# Editing an antibody Fv against a Lactobacillus paragasseri epimerase/dehydratase

A protein surface that mixes nonpolar side chains, charges and backbone polar groups poses a chemical problem: a binder must cover the greasy parts without stranding polar groups that were well served by water. The target here was such a surface, formed by the helices, strands and loops of an NAD-dependent epimerase/dehydratase family protein from Lactobacillus paragasseri, in a sequence that may represent only one domain.

Target sequence: MRVLVIGGAGYIGSHAVRKLIEKGNDVVVLDSLYTGHRKAVDKKAKFYQGDIEDTNLVSKILRDENIDAVMHFAAY

Starting Fv: VH: EVQLVESGGGLVQPGGSLRLSCAASGFPNHPWRDNWVRQAPGKGLEWVSYIIIPGKRIYYADSVKGRFTISRDNAKNSLYLQMNSLRAEDTAVYYCARGFVFVLFPDNDDDLNYWGQGTLVTVSS VL: DIVMTQSPLSLPVTPGEPASISCRSSQSLYLNEEFDLLDWYLQKPGQSPQLLIYLGSNRFSGVPDRFSGSGSGTDFTLKISRVEAEDVGVYYCMQNLKPNTFGQGTRLEIK

Structure prediction before any mutation:
Amino acid sequence: MRVLVIGGAGYIGSHAVRKLIEKGNDVVVLDSLYTGHRKAVDKKAKFYQGDIEDTNLVSKILRDENIDAVMHFAAY
Amino acid sequence: EVQLVESGGGLVQPGGSLRLSCAASGFPNHPWRDNWVRQAPGKGLEWVSYIIIPGKRIYYADSVKGRFTISRDNAKNSLYLQMNSLRAEDTAVYYCARGFVFVLFPDNDDDLNYWGQGTLVTVSS
Amino acid sequence: DIVMTQSPLSLPVTPGEPASISCRSSQSLYLNEEFDLLDWYLQKPGQSPQLLIYLGSNRFSGVPDRFSGSGSGTDFTLKISRVEAEDVGVYYCMQNLKPNTFGQGTRLEIK
Repeated sequence: MRVLVIGGAGYIGSHAVRKLIEKGNDVVVLDSLYTGHRKAVDKKAKFYQGDIEDTNLVSKILRDENIDAVMHFAAY
Repeated sequence: EVQLVESGGGLVQPGGSLRLSCAASGFPNHPWRDNWVRQAPGKGLEWVSYIIIPGKRIYYADSVKGRFTISRDNAKNSLYLQMNSLRAEDTAVYYCARGFVFVLFPDNDDDLNYWGQGTLVTVSS
Repeated sequence: DIVMTQSPLSLPVTPGEPASISCRSSQSLYLNEEFDLLDWYLQKPGQSPQLLIYLGSNRFSGVPDRFSGSGSGTDFTLKISRVEAEDVGVYYCMQNLKPNTFGQGTRLEIK
């Protein structure tokens, strides 16, 4: 499964990213890095820096990355 | 307030065509998965198709592949199901349903799943 | 495709007593350690389906806390700690992994 994790560089989101990868999923991360940390993101995940409010970026990611599922972690 | 309203159901002969519509209103502008789910009289729920919004990921149940086409008009915020080569076994109430694709929100989950009231399609001679 | 098997298909219950509904998938629905791609729905008589439980064990907003979901991987359970008259209807599990499949439904009735 190909999963977009919004907020995936934050405390909760980066843990979810790692576990998704461990279970054999392909992961794409979108994070603004306002509170999140780039180094917290598993290197196997494809990373986009941006804000969830950027609807054009989100739409492009959903199309270009063939996303099956979205996990959304609000800023923690 | 959020709403999903199906329309376009009716009586059609075997081999005929029908187009269902689902008008969505009051929804925030963020990623959604739109579904068609049907229920034959006295039977259980059967998933028919979904489309991921705003993407182009589309899936069909094997029972409808090649006969049904899901589509969306983003400007009208409307979901469609074009049903061709209809059979008696396609007789059902057809629901549209909208929800997040496996989304967890820490604050609330109010937008995870919405269902319309359904529209009846009868395929009979 | 993923087959969802519910048990029992008919469940008569005395009001105030517990109920338990089983759902088994032909493939693991595991998303990660915390979530499985398994939802539970209730269809009350004459109504559209309504979400009860999502991602295996998360109770949807407004659903009473007498409802709980448990299990992981291939085996899932919906529990109602004390059945009330308003709980009558057909309960469905549904997998969200590939693409979607409902179980056959479990009809809960007051006996």

All structures and outcomes here were computed, and no affinity was measured. Residues are numbered sequentially along each chain rather than by an antibody convention, and binder residues are marked VH or VL. Each variant was made from, and compared with, the best design so far. At first that was the starting Fv, which could not be placed on the target with confidence.

1. VL L31V, in CDR-L1, lowered predicted affinity. Valine is shorter than leucine and branches closer to the backbone, so it offers less nonpolar reach. Neither design had a dependable pose, however, so no particular contact could account for the loss. The edit was dropped.

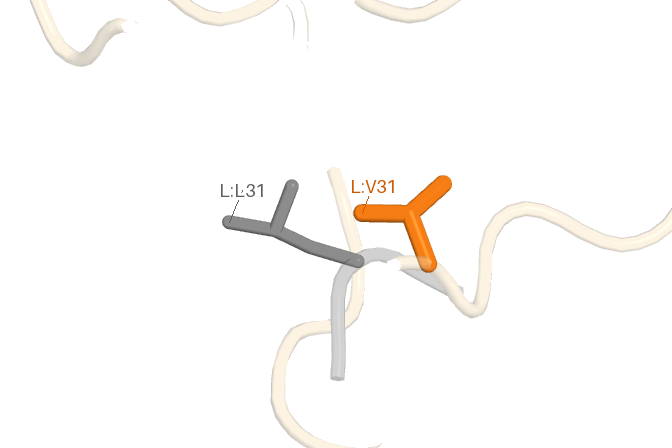
VL L31V with the old binder laid onto the new pose and no target residue near enough to draw; close-ups show old side chains in gray, new ones in orange and target residues in blue. Dashes in these pictures mark polar contacts in a single prediction; a bond that most other predictions lack is treated as absent in the text.

2. VH R57I, in CDR-H2, ranked worse. It exchanged a long, positively charged side chain for a hydrophobic one that cannot form salt bridges. With the binding position still uncertain, the cause stayed open, and arginine was kept.

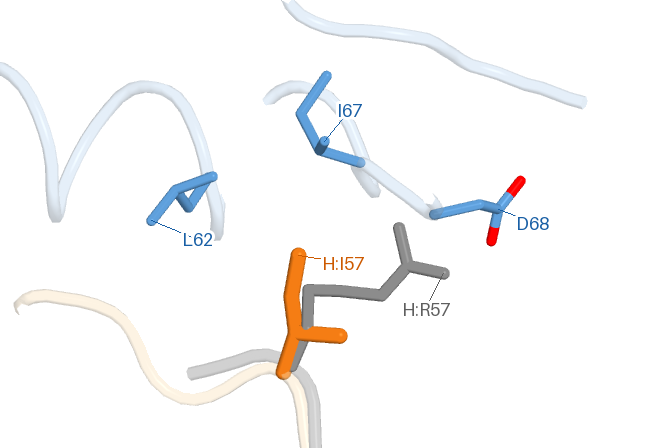
VH R57I near target L62, I67 and D68, with the old binder laid onto the new pose.

3. VH P31L, P54Q and G55D, together with VL L97D, gave a predicted loss. The set removed prolines from CDR-H1 and CDR-H2 and added acids to CDR-H2 and CDR-L3, altering both backbone freedom and charge. No reliable interface emerged to tell these effects apart, and the set was discarded.

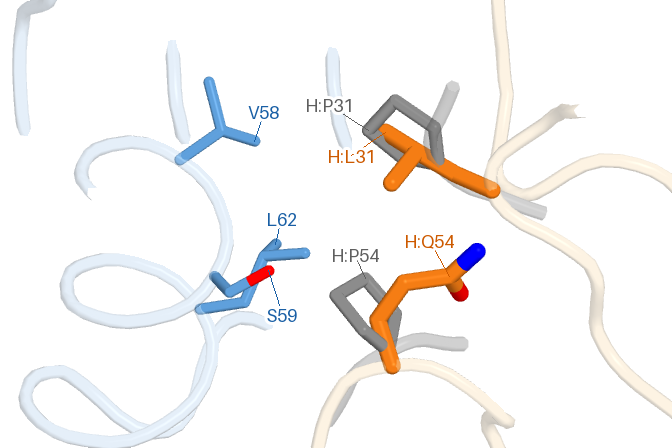
VH P31L and P54Q, shown with target V58, S59 and L62.

4. With VL L37F, in CDR-L1, computed binding went down. A flat aromatic ring needs a differently shaped space from leucine, but the placement was too uncertain to show whether that mattered. The starting Fv remained the best design so far.

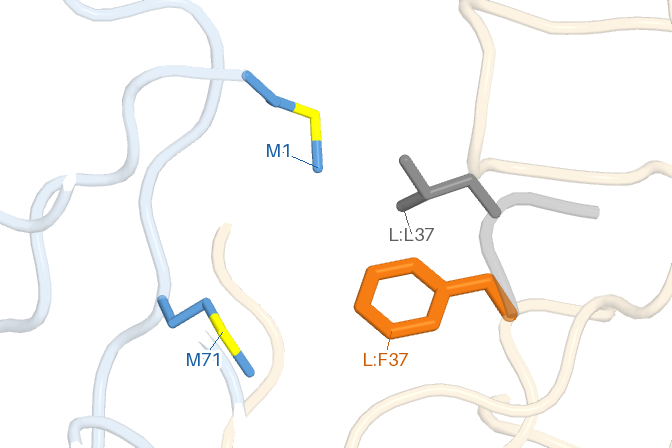
VL L37F, shown with target M1 and M71.

5. VH F105M with VL L31F and E33D raised predicted affinity, and a credible pose appeared. In CDR-H3, the flexible VH M105 lay against target I12 and F73. In CDR-L1, the VL F31 ring rested on target M1 and L20, while VL D33 touched target K19 and formed a salt bridge with K23 on the same helix. Nonpolar groups thus met nonpolar groups, and an acid met lysines. Any of these matches could have contributed, and all three edits were carried forward.

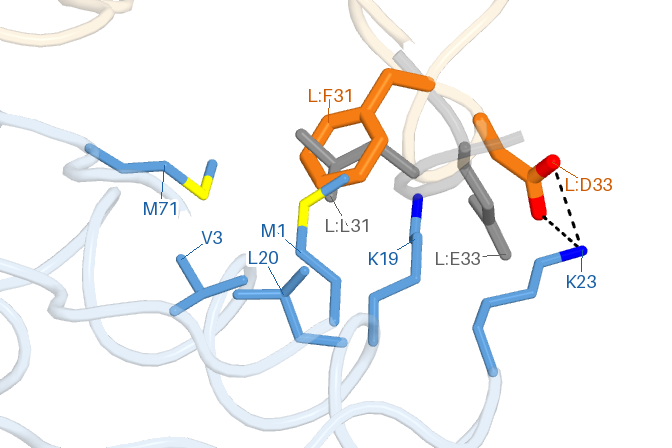
VL L31F and E33D among target M1, V3, K19, L20, K23 and M71.

6. VH H30D, in CDR-H1, left predicted affinity about the same. The histidine had leaned on target I52, a loop residue, whereas the aspartate made no lasting contact. That packing apparently counted for little in this design. Histidine stayed in place.

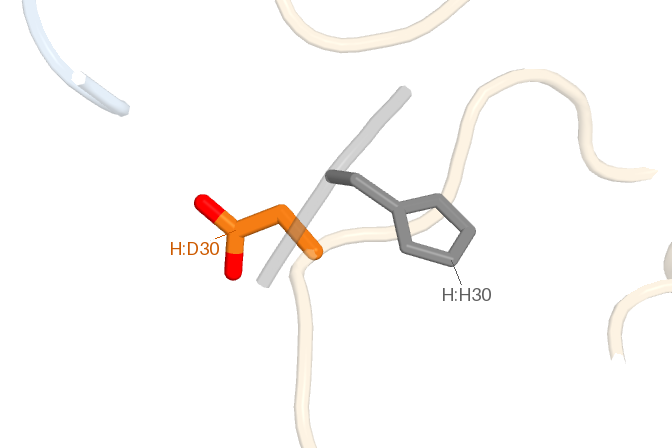
VH H30D with the old binder laid onto the new pose and no target residue within drawing range.

7. The combination of VH N29G, VH H30D and VL N32S ranked worse, and the pose became unreliable. VH N29 had only grazed target I52, E53 and T55. VL N32 had done more, hydrogen bonding to the backbone of target A16 and L20 and packing against K19 and L20. Serine may be too short to reproduce those bonds. Since VH H30D alone had been neutral, suspicion fell on the other edits or on the combination, and none was kept.

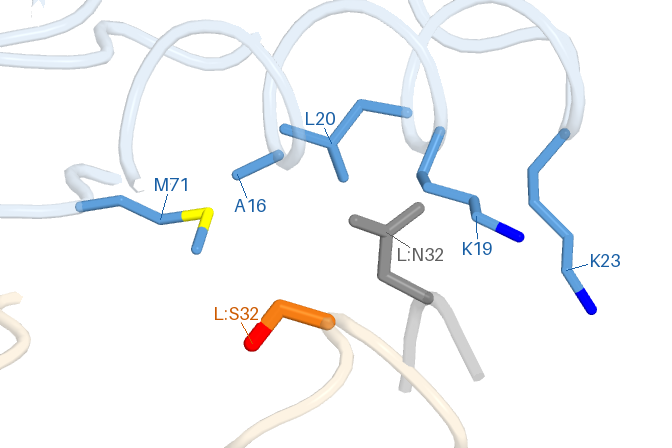
VL N32S, shown with target A16, K19, L20, K23 and M71.

8. Computed binding fell with VH G55E, F100E and D107Y. Beforehand, VH F100 had packed against target H72, VH G55 had skimmed L62 and R63, and VH D107 had brushed A75 and Y76. Afterwards there was no trustworthy pose. Replacing a packing ring with a charge, or enlarging side chains at the rim, could each have been costly. The variant was set aside.

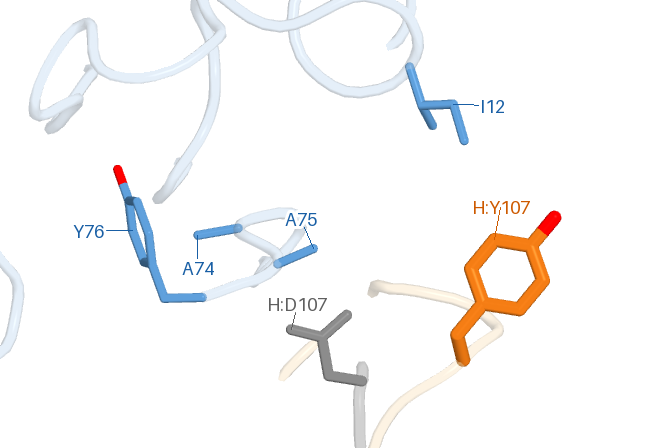
VH D107Y near target I12, A74, A75 and Y76, with the variant laid onto the earlier design's pose.

9. VH I52V with VL N32W, D33L and E34L produced a large predicted loss and left the placement uncertain. VH I52 had packed on target L62, and VL E34 had lightly touched target A16 and K19. Making this polar stretch of CDR-L1 hydrophobic removed both the amide of VL N32 and the acid that paired VL D33 with target K23. That was a plausible cause, though not an isolated one, and all the edits were dropped.

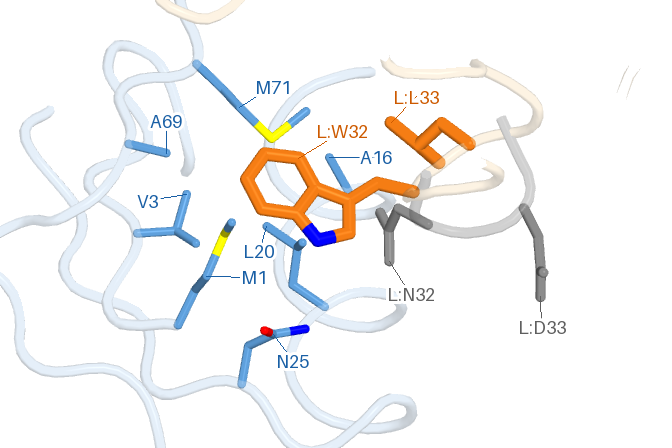
VL N32W and D33L, shown with target M1, V3, A16, L20, N25, A69 and M71.

10. VH G55S, Y59D and F102I, plus VL N32L, ranked far worse, with no dependable pose. VH Y59 had hydrogen bonded to target D68, where an aspartate risked repulsion. VH G55 and F102 had made only glancing contacts, the latter along the target strand from A69 to M71. Leucine resembles asparagine in size, but its side chain cannot make the hydrogen bonds of VL N32. Several liabilities therefore coincided, and the best design so far was unchanged.

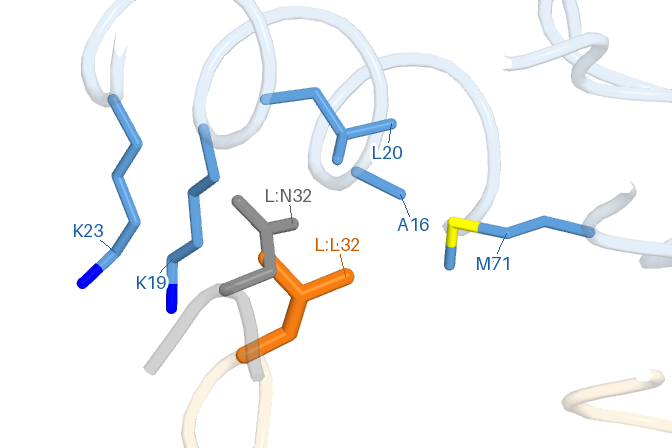
VL N32L, shown with target A16, K19, L20, K23 and M71.

11. VH D107G, in CDR-H3, brought a large predicted gain. The aspartate had only brushed target A75 and Y76, and glycine made no steady contact, so the benefit seemed indirect. Elsewhere, VH V103 gained packing on target M71 and VH H30 on Y76. The hydrogen bond from VH Y59 moved to the backbone of target D68, and VH K56 lost its packing on R63. Removing a side chain and freeing the backbone may have let the loop settle better, a reading consistent with the poor showing of the variant that carried tyrosine here. The edit was carried forward.

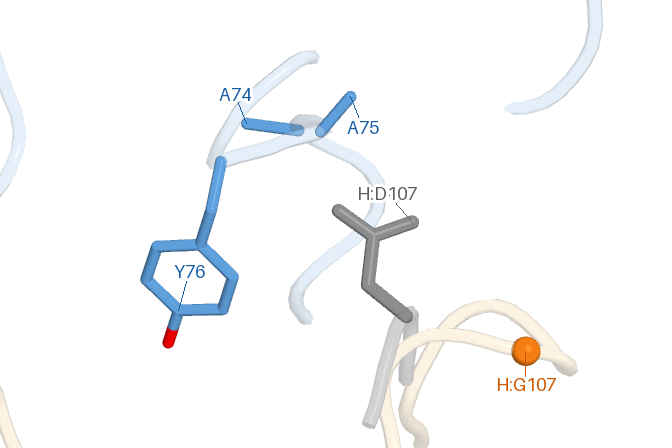
VH D107G beside target A74, A75 and Y76.

12. VH H30D, made on this new background, lowered predicted affinity. The histidine now packed on target I52 and Y76 and hydrogen bonded to Y76, while aspartate again held no contact. Neighboring VH P31 lost its packing on target I6 and I52, and VH P54 lost V58, although VH W32 gained L62 and VH P54 gained R63. An edit that had been neutral in variant 6 probably hurt because histidine now had more to do. It was not adopted.

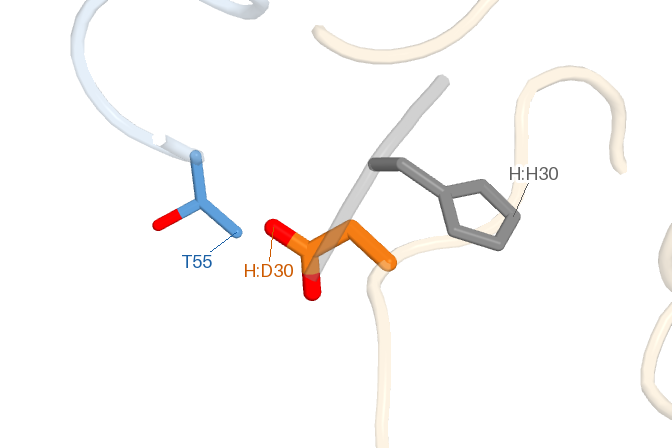
VH H30D near target T55, with the old binder laid onto the new pose.

13. With VH K56P, VH L104I and VL N32S, computed binding dropped sharply and confidence in the pose was lost. VH K56 had been in marginal contact with target R63, and VH L104 had packed on H72. Proline and isoleucine both constrain the backbone, which may have disturbed these loops. Every variant replacing VL N32 had now ranked worse, suggesting that its bonds to the target helix mattered, although it was never edited alone. These edits were discarded.

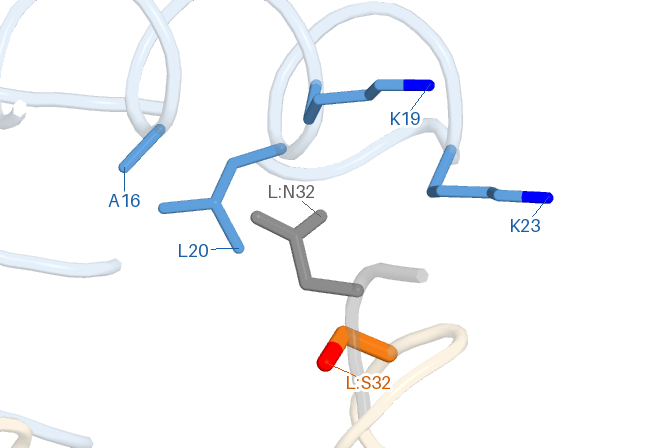
VL N32S, shown with target A16, K19, L20 and K23.

14. VH P54A, K56Q, L104Y and P106G together ranked better. In CDR-H2, VH A54 kept the proline's contact with target L62 but gave up V58 and S59. VH Q56 packed on target L62 and R63, perhaps more easily than a lysine could beside arginine. In CDR-H3, VH Y104 maintained packing on target H72, and VH G106 grazed H72 through A75, where proline had held no contact. VH V103 gained a backbone hydrogen bond with target V70. Meanwhile VH H30 lost packing on target Y76, and VH R57 and Y59 lost bonds to the backbone of I67 and D68, respectively. Closer pairing of CDR-H3 with the target strand may have outweighed those losses. The edits were kept as a set, with individual credit unresolved.

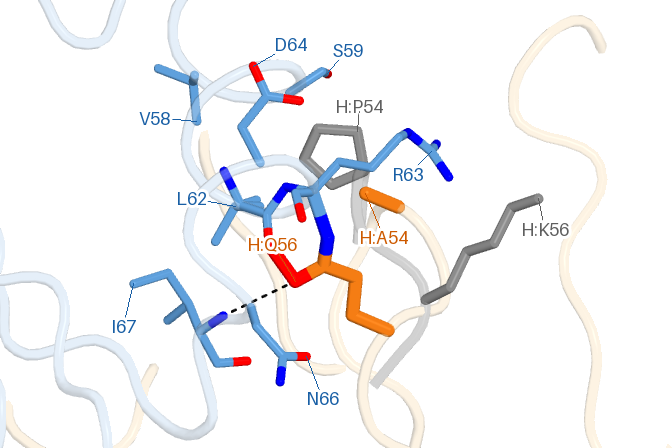
VH P54A and K56Q, shown with target V58, S59, L62, R63 and I67.

15. VH R57K made no real difference to computed binding. Like arginine, lysine packed against target D68 and formed a salt bridge with it. Positive charge thus seemed to matter more than the shape of the group carrying it, in keeping with the earlier predicted loss for isoleucine. Arginine was retained.

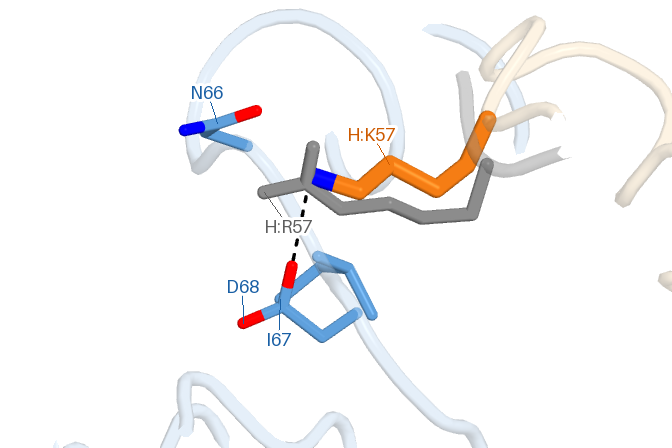
VH R57K beside target N66, I67 and D68.

The best design overall was variant 14, carrying VH P54A, K56Q, L104Y, F105M, P106G and D107G with VL L31F and E33D. It ranked far better than the start, and its predicted interface was moderately confident.

Final Fv: VH: EVQLVESGGGLVQPGGSLRLSCAASGFPNHPWRDNWVRQAPGKGLEWVSYIIIAGQRIYYADSVKGRFTISRDNAKNSLYLQMNSLRAEDTAVYYCARGFVFVYMGGNDDDLNYWGQGTLVTVSS VL: DIVMTQSPLSLPVTPGEPASISCRSSQSLYFNDEFDLLDWYLQKPGQSPQLLIYLGSNRFSGVPDRFSGSGSGTDFTLKISRVEAEDVGVYYCMQNLKPNTFGQGTRLEIK

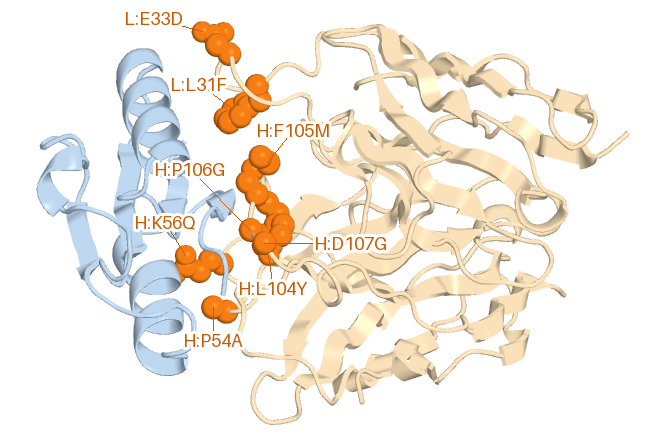
The final complex, with the target in pale blue, the binder in pale orange and side chains that differ from the start as orange spheres.

The predictions favored a CDR-H3 that ran along the target strand, with VH F102, V103 and M105 making backbone hydrogen bonds to target V70 and H72. Hydrophobic or aromatic side chains at VH 101 to 105 covered target A69 through F73, helped by VL F31 on M1, L20 and M71 and by VL F35 on M71 and F73. Glycine suited VH 107, the clearest single gain, and was accommodated at VH 106.

Around this core, the models favored matched polar groups: asparagine at VL 32 for the backbone of target A16 and L20, aspartate at VL 33 for K19 and K23, and arginine or lysine at VH 57 for D68. VH H30 and P31 covered target I52, with the histidine also bonding to H72, while VH A54 and Q56 lay against L62. The predictions argued against aspartate at VH 30, isoleucine at VH 57 and, on evidence from combined edits only, against replacing VL N32 or making the polar stretch of CDR-L1 greasy.